# Side-chain edits to an antibody Fv against Cas2

The target is the bacterial CRISPR-associated endoribonuclease Cas2.

Target sequence: MNMIVAYDIADPKRIAQVARILKDYGVRVQKSIFEVDAKGGIFADMKERVEKVIAPAEDGVKYFPLCRKCAGTVEIIGQGVYADPDEEYCIF

Starting Fv, with its heavy and light chains each numbered sequentially: VH: QITLKESGPTLVKPTQTLTLTCTFSGFSVEDHPHRDSWIRQPPGKALEWLASIWSMGDKAYNPSLKSRLTVTKDTSKNQVVLTMTNMDPVDTATYYCARLGTDADYYWGQGTLVTVSS VL: DIQMTQSPSSLSTSVGDRVTITCRASQDIDKYLAWYQQKPGKAPKLLIYDASTLMSGVASRFSGSGSGTDFTFTISSLQPEDVATYFCQQFLEHSPTFGQGTKLEIK

Here is the predicted structure of the unmutated complex.
Amino acid sequence: MNMIVAYDIADPKRIAQVARILKDYGVRVQKSIFEVDAKGGIFADMKERVEKVIAPAEDGVKYFPLCRKCAGTVEIIGQGVYADPDEEYCIF
Amino acid sequence: QITLKESGPTLVKPTQTLTLTCTFSGFSVEDHPHRDSWIRQPPGKALEWLASIWSMGDKAYNPSLKSRLTVTKDTSKNQVVLTMTNMDPVDTATYYCARLGTDADYYWGQGTLVTVSS
Amino acid sequence: DIQMTQSPSSLSTSVGDRVTITCRASQDIDKYLAWYQQKPGKAPKLLIYDASTLMSGVASRFSGSGSGTDFTFTISSLQPEDVATYFCQQFLEHSPTFGQGTKLEIK
């Protein structure tokens, strides 16, 4: 993994869409945070898919690059992944 | 090292349906994020993207060909399958599968020439 | 669709010469452009992504530059093994499009 994606999205439908997209690139680790592998072409691919969904006036997405050394220092308490019952509840 | 191989018929008659299979082999299984694509190249012409399928099964199709294309993935067999209906002589091309992975490497199969003629 | 216009369509030059190929996008694609090399009978090989970033293992004589709509691919000193067709690809959209290619030959 080489990037953290954190989002704050106003509309539950768009939240579900962004989460579905981000699952192609990594794992959900918190309610609104994914750990992804994305650089070069695959990062551009991910960004374009997310940007087509979000409403920039209401939504925010931040991409935090991690160097290889920094990624190896991540500490995990618990499972290190997020099981999201709200995603299933909100998806139609 | 990931390798990709396209398989399927090399000769197809007009109106028939083409089914091509891309089989992945190798030991780079930590590449969770990926986009698998089918791309064709008519003899002497530019590459044309046909379809993609992502790690979790989302799909996209070339808009000009969308009614004729279906892409599917069988993770248990490490295969991606393209179906293209109503083949025409203008669809004669080399068909490639390719994977865009997490290390920014783009892996291509060797390609398979599909000729559409009576 | 984002159209990619590449020039020249073919180029014949001498070993050791500098080669320049250009690619123009029909709209702003930022830095999201790749350059490929394709030898006869072979699959394309990615040389450069993000307009200027060389793939691992690609010789340093290859380079790329540009952003927005105008992009340049350069071979600083042509070698015999560089005979191939070169083409660009935009990857700003999930519907990528490709340039028509430049066939490079040695005199």
């Amino acid at each position: 993994m080489n990037m953290i994606v954190a989002y704050d999205i106003a509309d539950p439908k768009r939240i579900a869409q962004v989460a579905r997209i981000l699952k192609d690139y990594g794992v959900r680790v918190q309610k609104s945070i994914f750990e992804v592998d994305a650089k070069g072409g695959i990062f551009a691919d991910m960004k374009e898919r997310v940007e087509k969904v979000i409403a920039p006036a209401e939504d925010g997405v931040k991409y935090f690059p991690l160097c290889r050394k920094c990624a190896g220092t991540v500490e995990i308490i618990g499972q290190g992944v997020y099981a999201d019952p709200d995603e299933e509840y909100c998806i139609f | 090292q990931i390798t990709l191989k396209e398989s399927g018929p090399t000769l197809v008659k007009p109106t028939q349906t083409l089914t091509l299979t891309c089989t992945f082999s190798g030991f780079s299984v930590e590449d969770h994020p990926h986009r698998d694509s089918w791309i064709r190249q008519p003899p002497g012409k530019a590459l044309e993207w046909l379809a993609s399928i992502w790690s979790m099964g989302d799909k996209a199709y070339n808009p000009s060909l969308k009614s004729r294309l279906t892409v599917t993935k069988d993770t248990s067999k490490n295969q991606v399958v393209l179906t293209m209906t109503n083949m025409d002589p203008v669809d004669t091309a080399t068909y490639y599968c390719a994977r865009l992975g997490t290390d920014a490497d783009y892996y291509w199969g060797q390609g398979t020439l599909v000729t559409v003629s009576s | 669709d984002i159209q990619m216009t590449q020039s020249p369509s073919s180029l014949s030059t001498s070993v050791g010469d500098r080669v320049t190929i250009t690619c123009r996008a029909s709209q702003d694609i930022d830095k999201y452009l790749a350059w490929y090399q394709q030898k006869p009978g072979k699959a394309p090989k990615l040389l450069i992504y993000d307009a200027s970033t060389l793939m691992s293992g690609v010789a340093s004589r290859f380079s790329g530059s540009g952003s927005g709509t105008d992009f340049t691919f350069t071979i600083s000193s042509l070698q015999p093994e560089d005979v191939a067709t070169y083409f660009c690809q935009q990857f700003l959209e999930h519907s990528p499009t490709f340039g028509q290619g430049t066939k490079l030959e040695i005199k």

All structures and binding outcomes described here are predicted by computation and have not been measured.

## 1. Heavy position 35

After the edit of R to W at heavy position 35, the binder is predicted to bind more loosely than the starting design, which remains the incumbent, the best design so far. Heavy R35 forms a salt bridge with target D45. Tryptophan is bulky and uncharged, so losing that pairing is a plausible cause, although the variant cannot be placed reliably on the target.

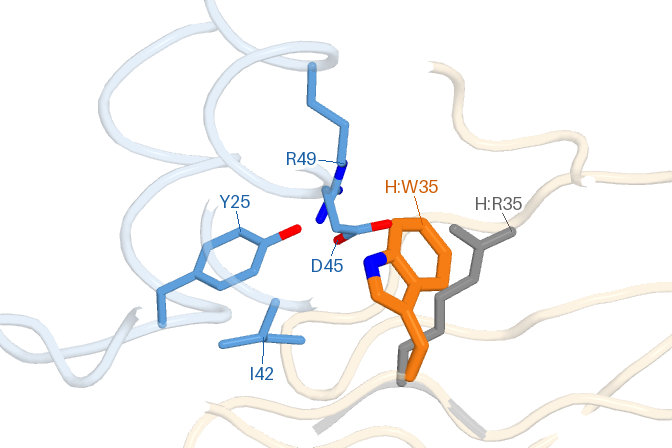
R to W at heavy position 35, overlaid near target Y25, I42, D45 and R49, with the old side chain gray, the new one orange and target residues blue. Dashes in these pictures mark polar contacts in a single prediction; a bond that most other predictions lack is treated as absent in the text.

## 2. Heavy positions 33 and 58

With P to Y at heavy position 33 and D to K at heavy position 58, predicted binding is weaker than the incumbent's, and neither edit is kept. Heavy P33 rests against target Y25 and D37, while heavy D58 forms a salt bridge with target R49 and lies near the like-charged target D24. Lysine could ease the repulsion from D24 but would repel R49 instead. The variant's binding mode is uncertain, and the two effects cannot be separated.

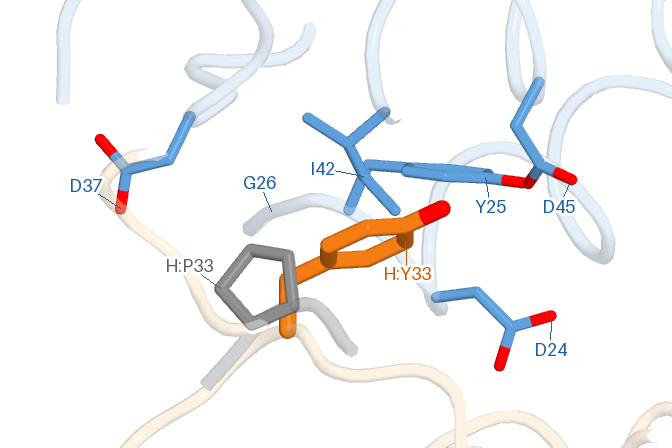
P to Y at heavy position 33, overlaid near target D24, Y25 and D37.

## 3. Heavy positions 33 and 56

P to V at heavy position 33 and M to D at heavy position 56 are predicted to render the binder less potent than the incumbent, so both are dropped. Heavy M56 lies against target K23 and D24, and its backbone hydrogen-bonds to D24. Aspartate would bring a negative charge beside that acid, while valine removes proline's constraint on the loop beside target Y25. Either might matter, but there is no dependable model of the new contacts.

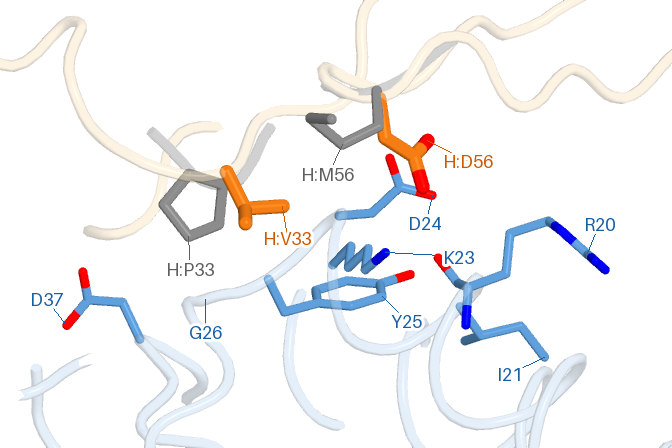
P to V at heavy position 33 and M to D at heavy position 56, overlaid near target K23, D24, Y25 and D37.

## 4. Heavy position 33

After P to L at heavy position 33, the binder is expected to bind more loosely, and the incumbent stands. This single edit shows that a larger hydrophobic residue is no simple substitute for proline against target Y25 and D37. The leucine's contacts are unresolved. Tyrosine and valine also appear in weaker variants, consistent with a need for proline's compact, rigid ring in CDR-H1.

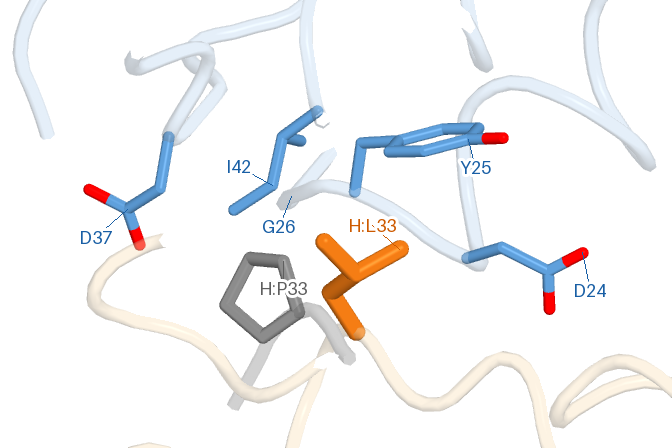
P to L at heavy position 33, with target D24, Y25 and D37.

## 5. Heavy position 104 and light position 93

Against the incumbent, A to V at heavy position 104 with E to T at light position 93 gives weaker computed binding and is not retained. Heavy A104 only grazes target K39, and light E93 only grazes target E48. These marginal contacts do not explain the result, and the variant has no trustworthy bound structure to inspect.

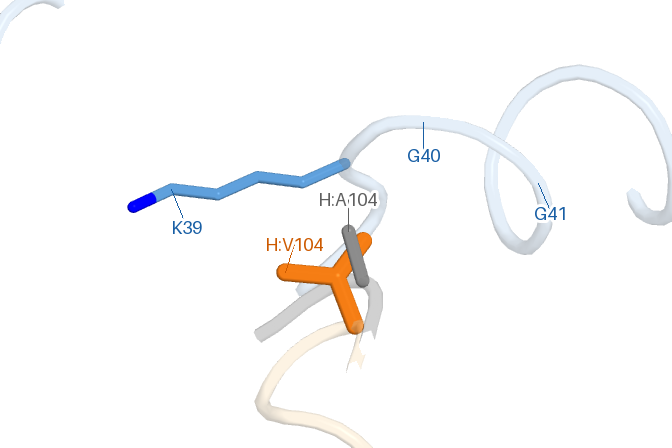
A to V at heavy position 104, with target K39, G40 and G41.

## 6. Heavy positions 35 and 54

R to V at heavy position 35 and W to I at heavy position 54 are expected to make the binder less potent, leaving the incumbent in place. Heavy W54, in CDR-H2, presses against target D24, D45 and R49 and hydrogen-bonds to target Y25 and D45. Isoleucine offers less surface and no side-chain hydrogen bond, and valine cannot replace the salt bridge of heavy R35. Both edits presumably deprive target D45 of a polar partner, though the new arrangement is unclear.

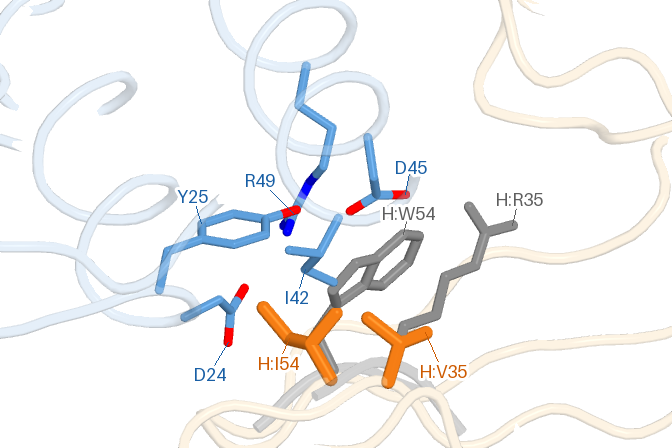
W to I at heavy position 54 and R to V at heavy position 35, overlaid near target D24, Y25, D45 and R49.

## 7. Heavy positions 54 and 56

After W to K at heavy position 54 and M to D at heavy position 56, modelled binding is looser, and the pair is discarded. Lysine might seem suited to target D24 and D45, but it lacks tryptophan's flat ring and would also sit near target R49. Aspartate again replaces the methionine beside target D24. Lost packing across CDR-H2 is a reasonable inference, with no reliable structure to confirm it.

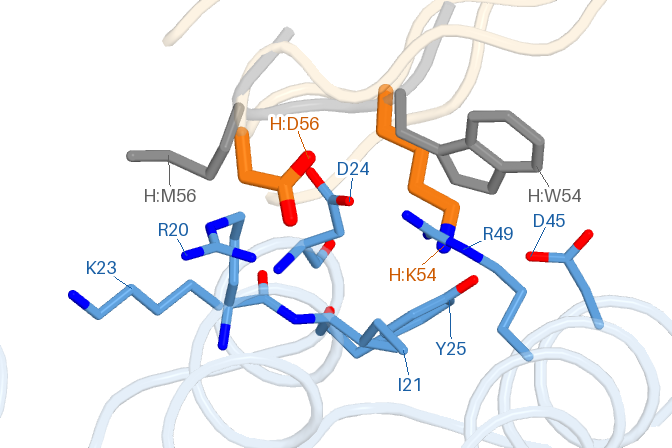
W to K at heavy position 54 and M to D at heavy position 56, overlaid near target K23, D24, D45 and R49.

## 8. Heavy positions 58 and 104

D to S at heavy position 58 with A to V at heavy position 104 is predicted to be weaker than the incumbent and is set aside. Serine removes the negative charge near target D24 but forfeits the salt bridge to target R49. As in step 2, that bridge may be worth more than the repulsion costs. The valine also features in the weaker variant of step 5, however, and the uncertain complex cannot settle which edit is responsible.

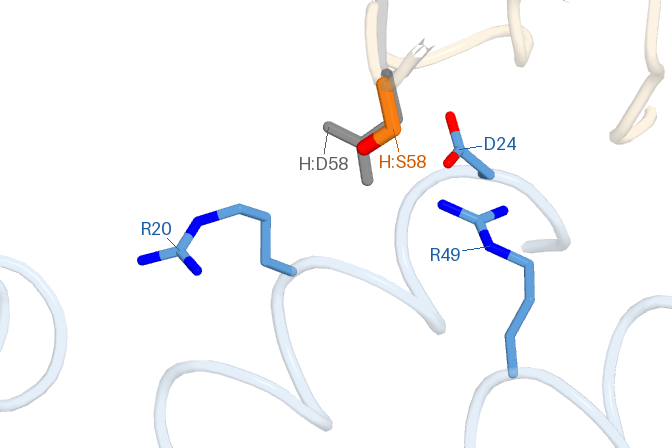
D to S at heavy position 58, overlaid near target R20, D24 and R49.

## 9. Light positions 50 and 93

D to N at light position 50 and E to R at light position 93 are computed to render the binder less potent, so the starting design is still the incumbent. Light D50 brushes target G40, and light E93 makes similarly faint contact with target E48. The edits neutralize one negative charge and reverse another. The variant finds no well-defined placement, and the original contacts do not show why.

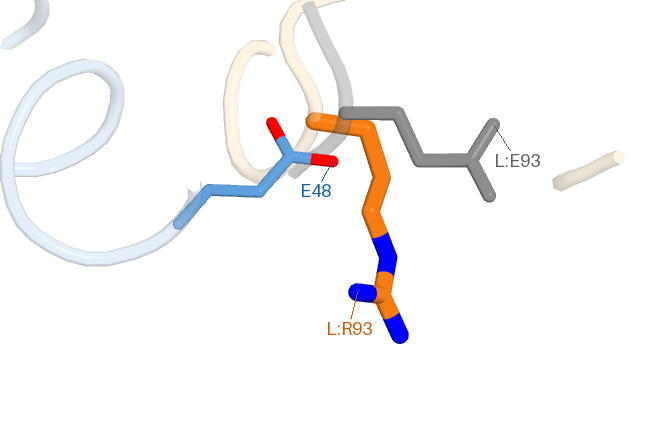
E to R at light position 93, with target E48.

## 10. Heavy position 35

After R to A at heavy position 35, the binder is predicted to bind more loosely, and arginine stays. The new contacts are undetermined, but alanine is too small for crowding to be a likely cause. Since a large and a small neutral residue each weaken predicted binding on their own, the simplest reading is that the salt bridge to target D45 matters.

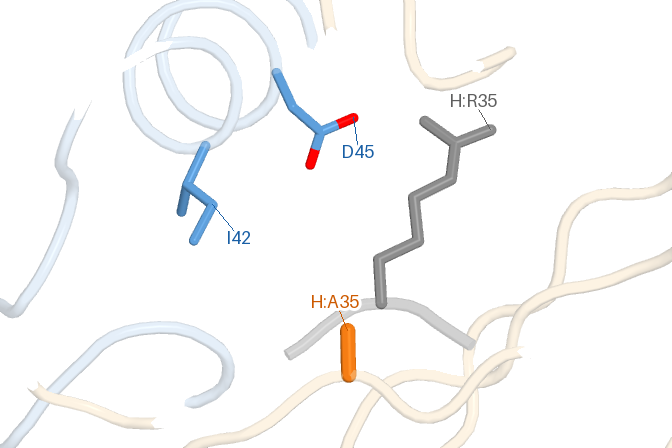
R to A at heavy position 35, with target I42 and D45.

## 11. Light positions 91 and 93

Against the incumbent, F to E at light position 91 with E to R at light position 93 gives far stronger predicted binding, and this variant becomes the incumbent. In CDR-L3, light F91 lies against target G41 and A44, whereas E91 keeps only G41. Light R93, like the glutamate before it, scarcely reaches target E48, with no salt bridge.

Contacts also shift elsewhere. Heavy P33 exchanges target D37 for D24, heavy S55 trades packing against target D24 for a further hydrogen bond to it, and the backbone of heavy M56 gains a hydrogen bond to target R20. The local contacts do not explain so large a gain, which may reflect a reseating of the Fv. Neither edit can take sole credit, and light R93 also occurs in the weaker variant of step 9.

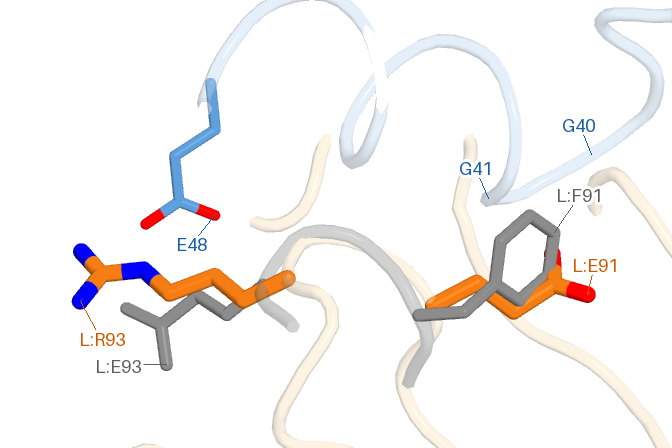
F to E at light position 91 and E to R at light position 93, overlaid near target G40, G41 and E48.

## 12. Light positions 49 and 92

Y to D at light position 49 and L to Y at light position 92 are predicted to leave the binder far less potent than the new incumbent, and both are rejected. Light Y49, a framework residue, skims target K39 and G40, while light L92 skims target A44 and D45. Such light contacts do not account for the size of the loss. An added charge or extra bulk might disturb the fit, but the variant's orientation is too uncertain to tell.

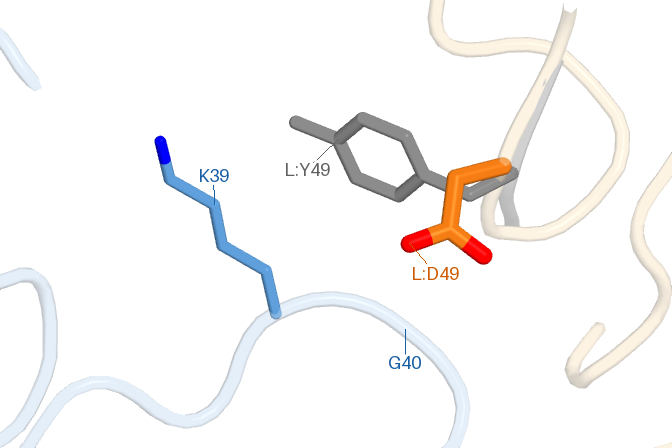
Y to D at light position 49, overlaid near target K39 and G40.

## 13. Heavy position 35 and light position 50

After R to N at heavy position 35 and D to Q at light position 50, the binder is expected to bind far more loosely, and the incumbent is unchanged. Light D50 now sits against target G40, where the longer glutamine may fit poorly. Asparagine is polar but short and neutral, so it cannot reproduce the salt bridge to target D45. No credible complex emerges, and the outcome agrees with the other edits of heavy R35 without isolating this one.

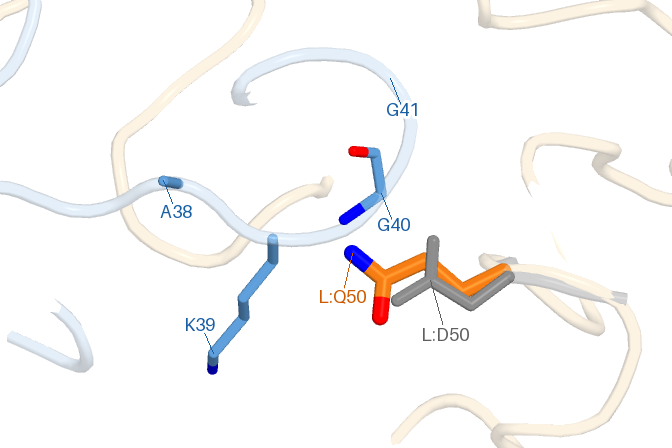
D to Q at light position 50, overlaid near target K39, G40 and G41.

## 14. Heavy position 104

Compared with the incumbent, A to Y at heavy position 104 gives stronger modelled binding and is carried forward. Before the edit, this CDR-H3 alanine contacts target K39 and makes a backbone hydrogen bond to target D37. Tyrosine gives up that bond, but packs against both K39 and I42 of the target and hydrogen-bonds to the backbone of target G41. Heavy T102 also gains contact with target Y25.

The benefit probably comes from a long aromatic side chain with a polar tip. Valine has neither feature, although steps 5 and 8 test it only alongside other edits and on an earlier design.

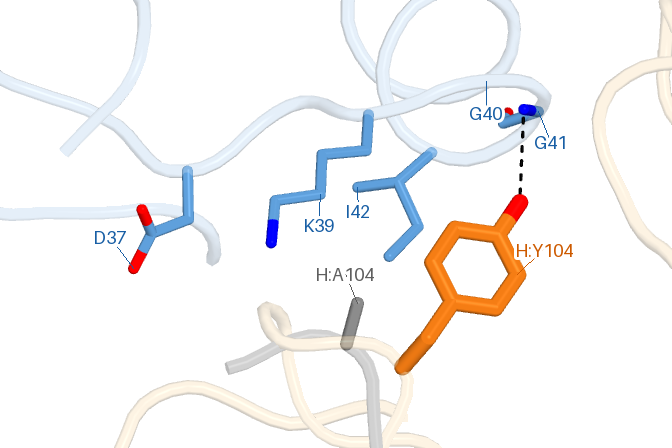
A to Y at heavy position 104, with target D37, K39, G41 and I42.

## 15. Heavy position 102 and light position 94

T to K at heavy position 102 and H to M at light position 94 are predicted to render the binder more potent than the incumbent, and both are kept. Light M94 preserves the histidine's packing against target D45 and E48 and its backbone hydrogen bond to E48, and it also reaches target R49. Heavy K102 loses the threonine's contact with target Y25 but stays against target D37. Flexible methionine may follow the helix more closely, and lysine may complement D37 even without a salt bridge, but their contributions are not separated.

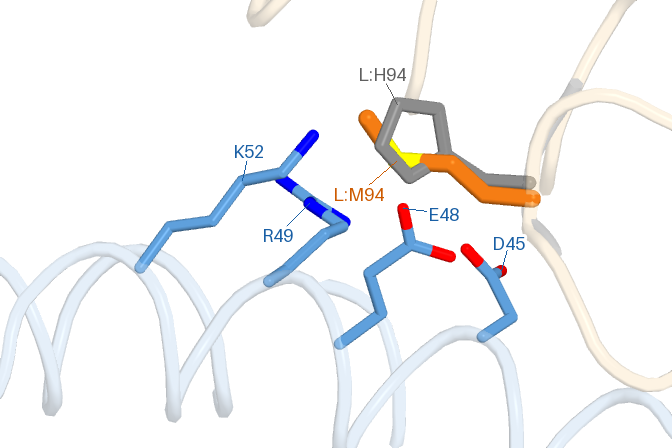
H to M at light position 94, with target D45, E48, R49 and K52.

## The final design and what the predictions favor

The incumbent after step 15 is the best design overall, with far stronger predicted binding than the start. It carries heavy K102 and Y104 and light E91, R93 and M94.

Final sequence: VH: QITLKESGPTLVKPTQTLTLTCTFSGFSVEDHPHRDSWIRQPPGKALEWLASIWSMGDKAYNPSLKSRLTVTKDTSKNQVVLTMTNMDPVDTATYYCARLGKDYDYYWGQGTLVTVSS VL: DIQMTQSPSSLSTSVGDRVTITCRASQDIDKYLAWYQQKPGKAPKLLIYDASTLMSGVASRFSGSGSGTDFTFTISSLQPEDVATYFCQQELRMSPTFGQGTKLEIK

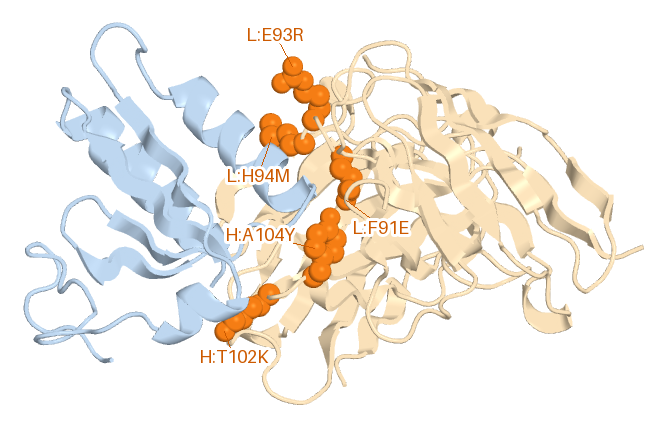
The whole final complex, with the target pale blue, the binder pale orange and side chains that differ from the start as orange spheres.

The predictions favor a heavy chain that engages the target helices bearing D24 and D45. This means a positively charged arginine at heavy position 35 for target D45, and a compact proline at heavy position 33 against target D24 and Y25. Paired edits give less direct support for a broad, hydrogen-bonding tryptophan at heavy position 54, an uncharged methionine at heavy position 56, and an aspartate at heavy position 58, which bridges to target R20 and R49 in the final model.

Around target K39 to I42, the predictions favor tyrosine at heavy position 104, the only gain traced to a single edit. Light Y32, Y49 and D50 sit against target G40 nearby. Light E91 with R93, and light M94 with heavy K102, are supported only as pairs.

The edits to avoid, on these predictions, are those that strip target D45 of its polar partners, replace the proline at heavy position 33, or put an acid at heavy position 56 beside target D24. Faint contact is also no assurance that residues can be changed freely, as the pair at light positions 49 and 92 shows.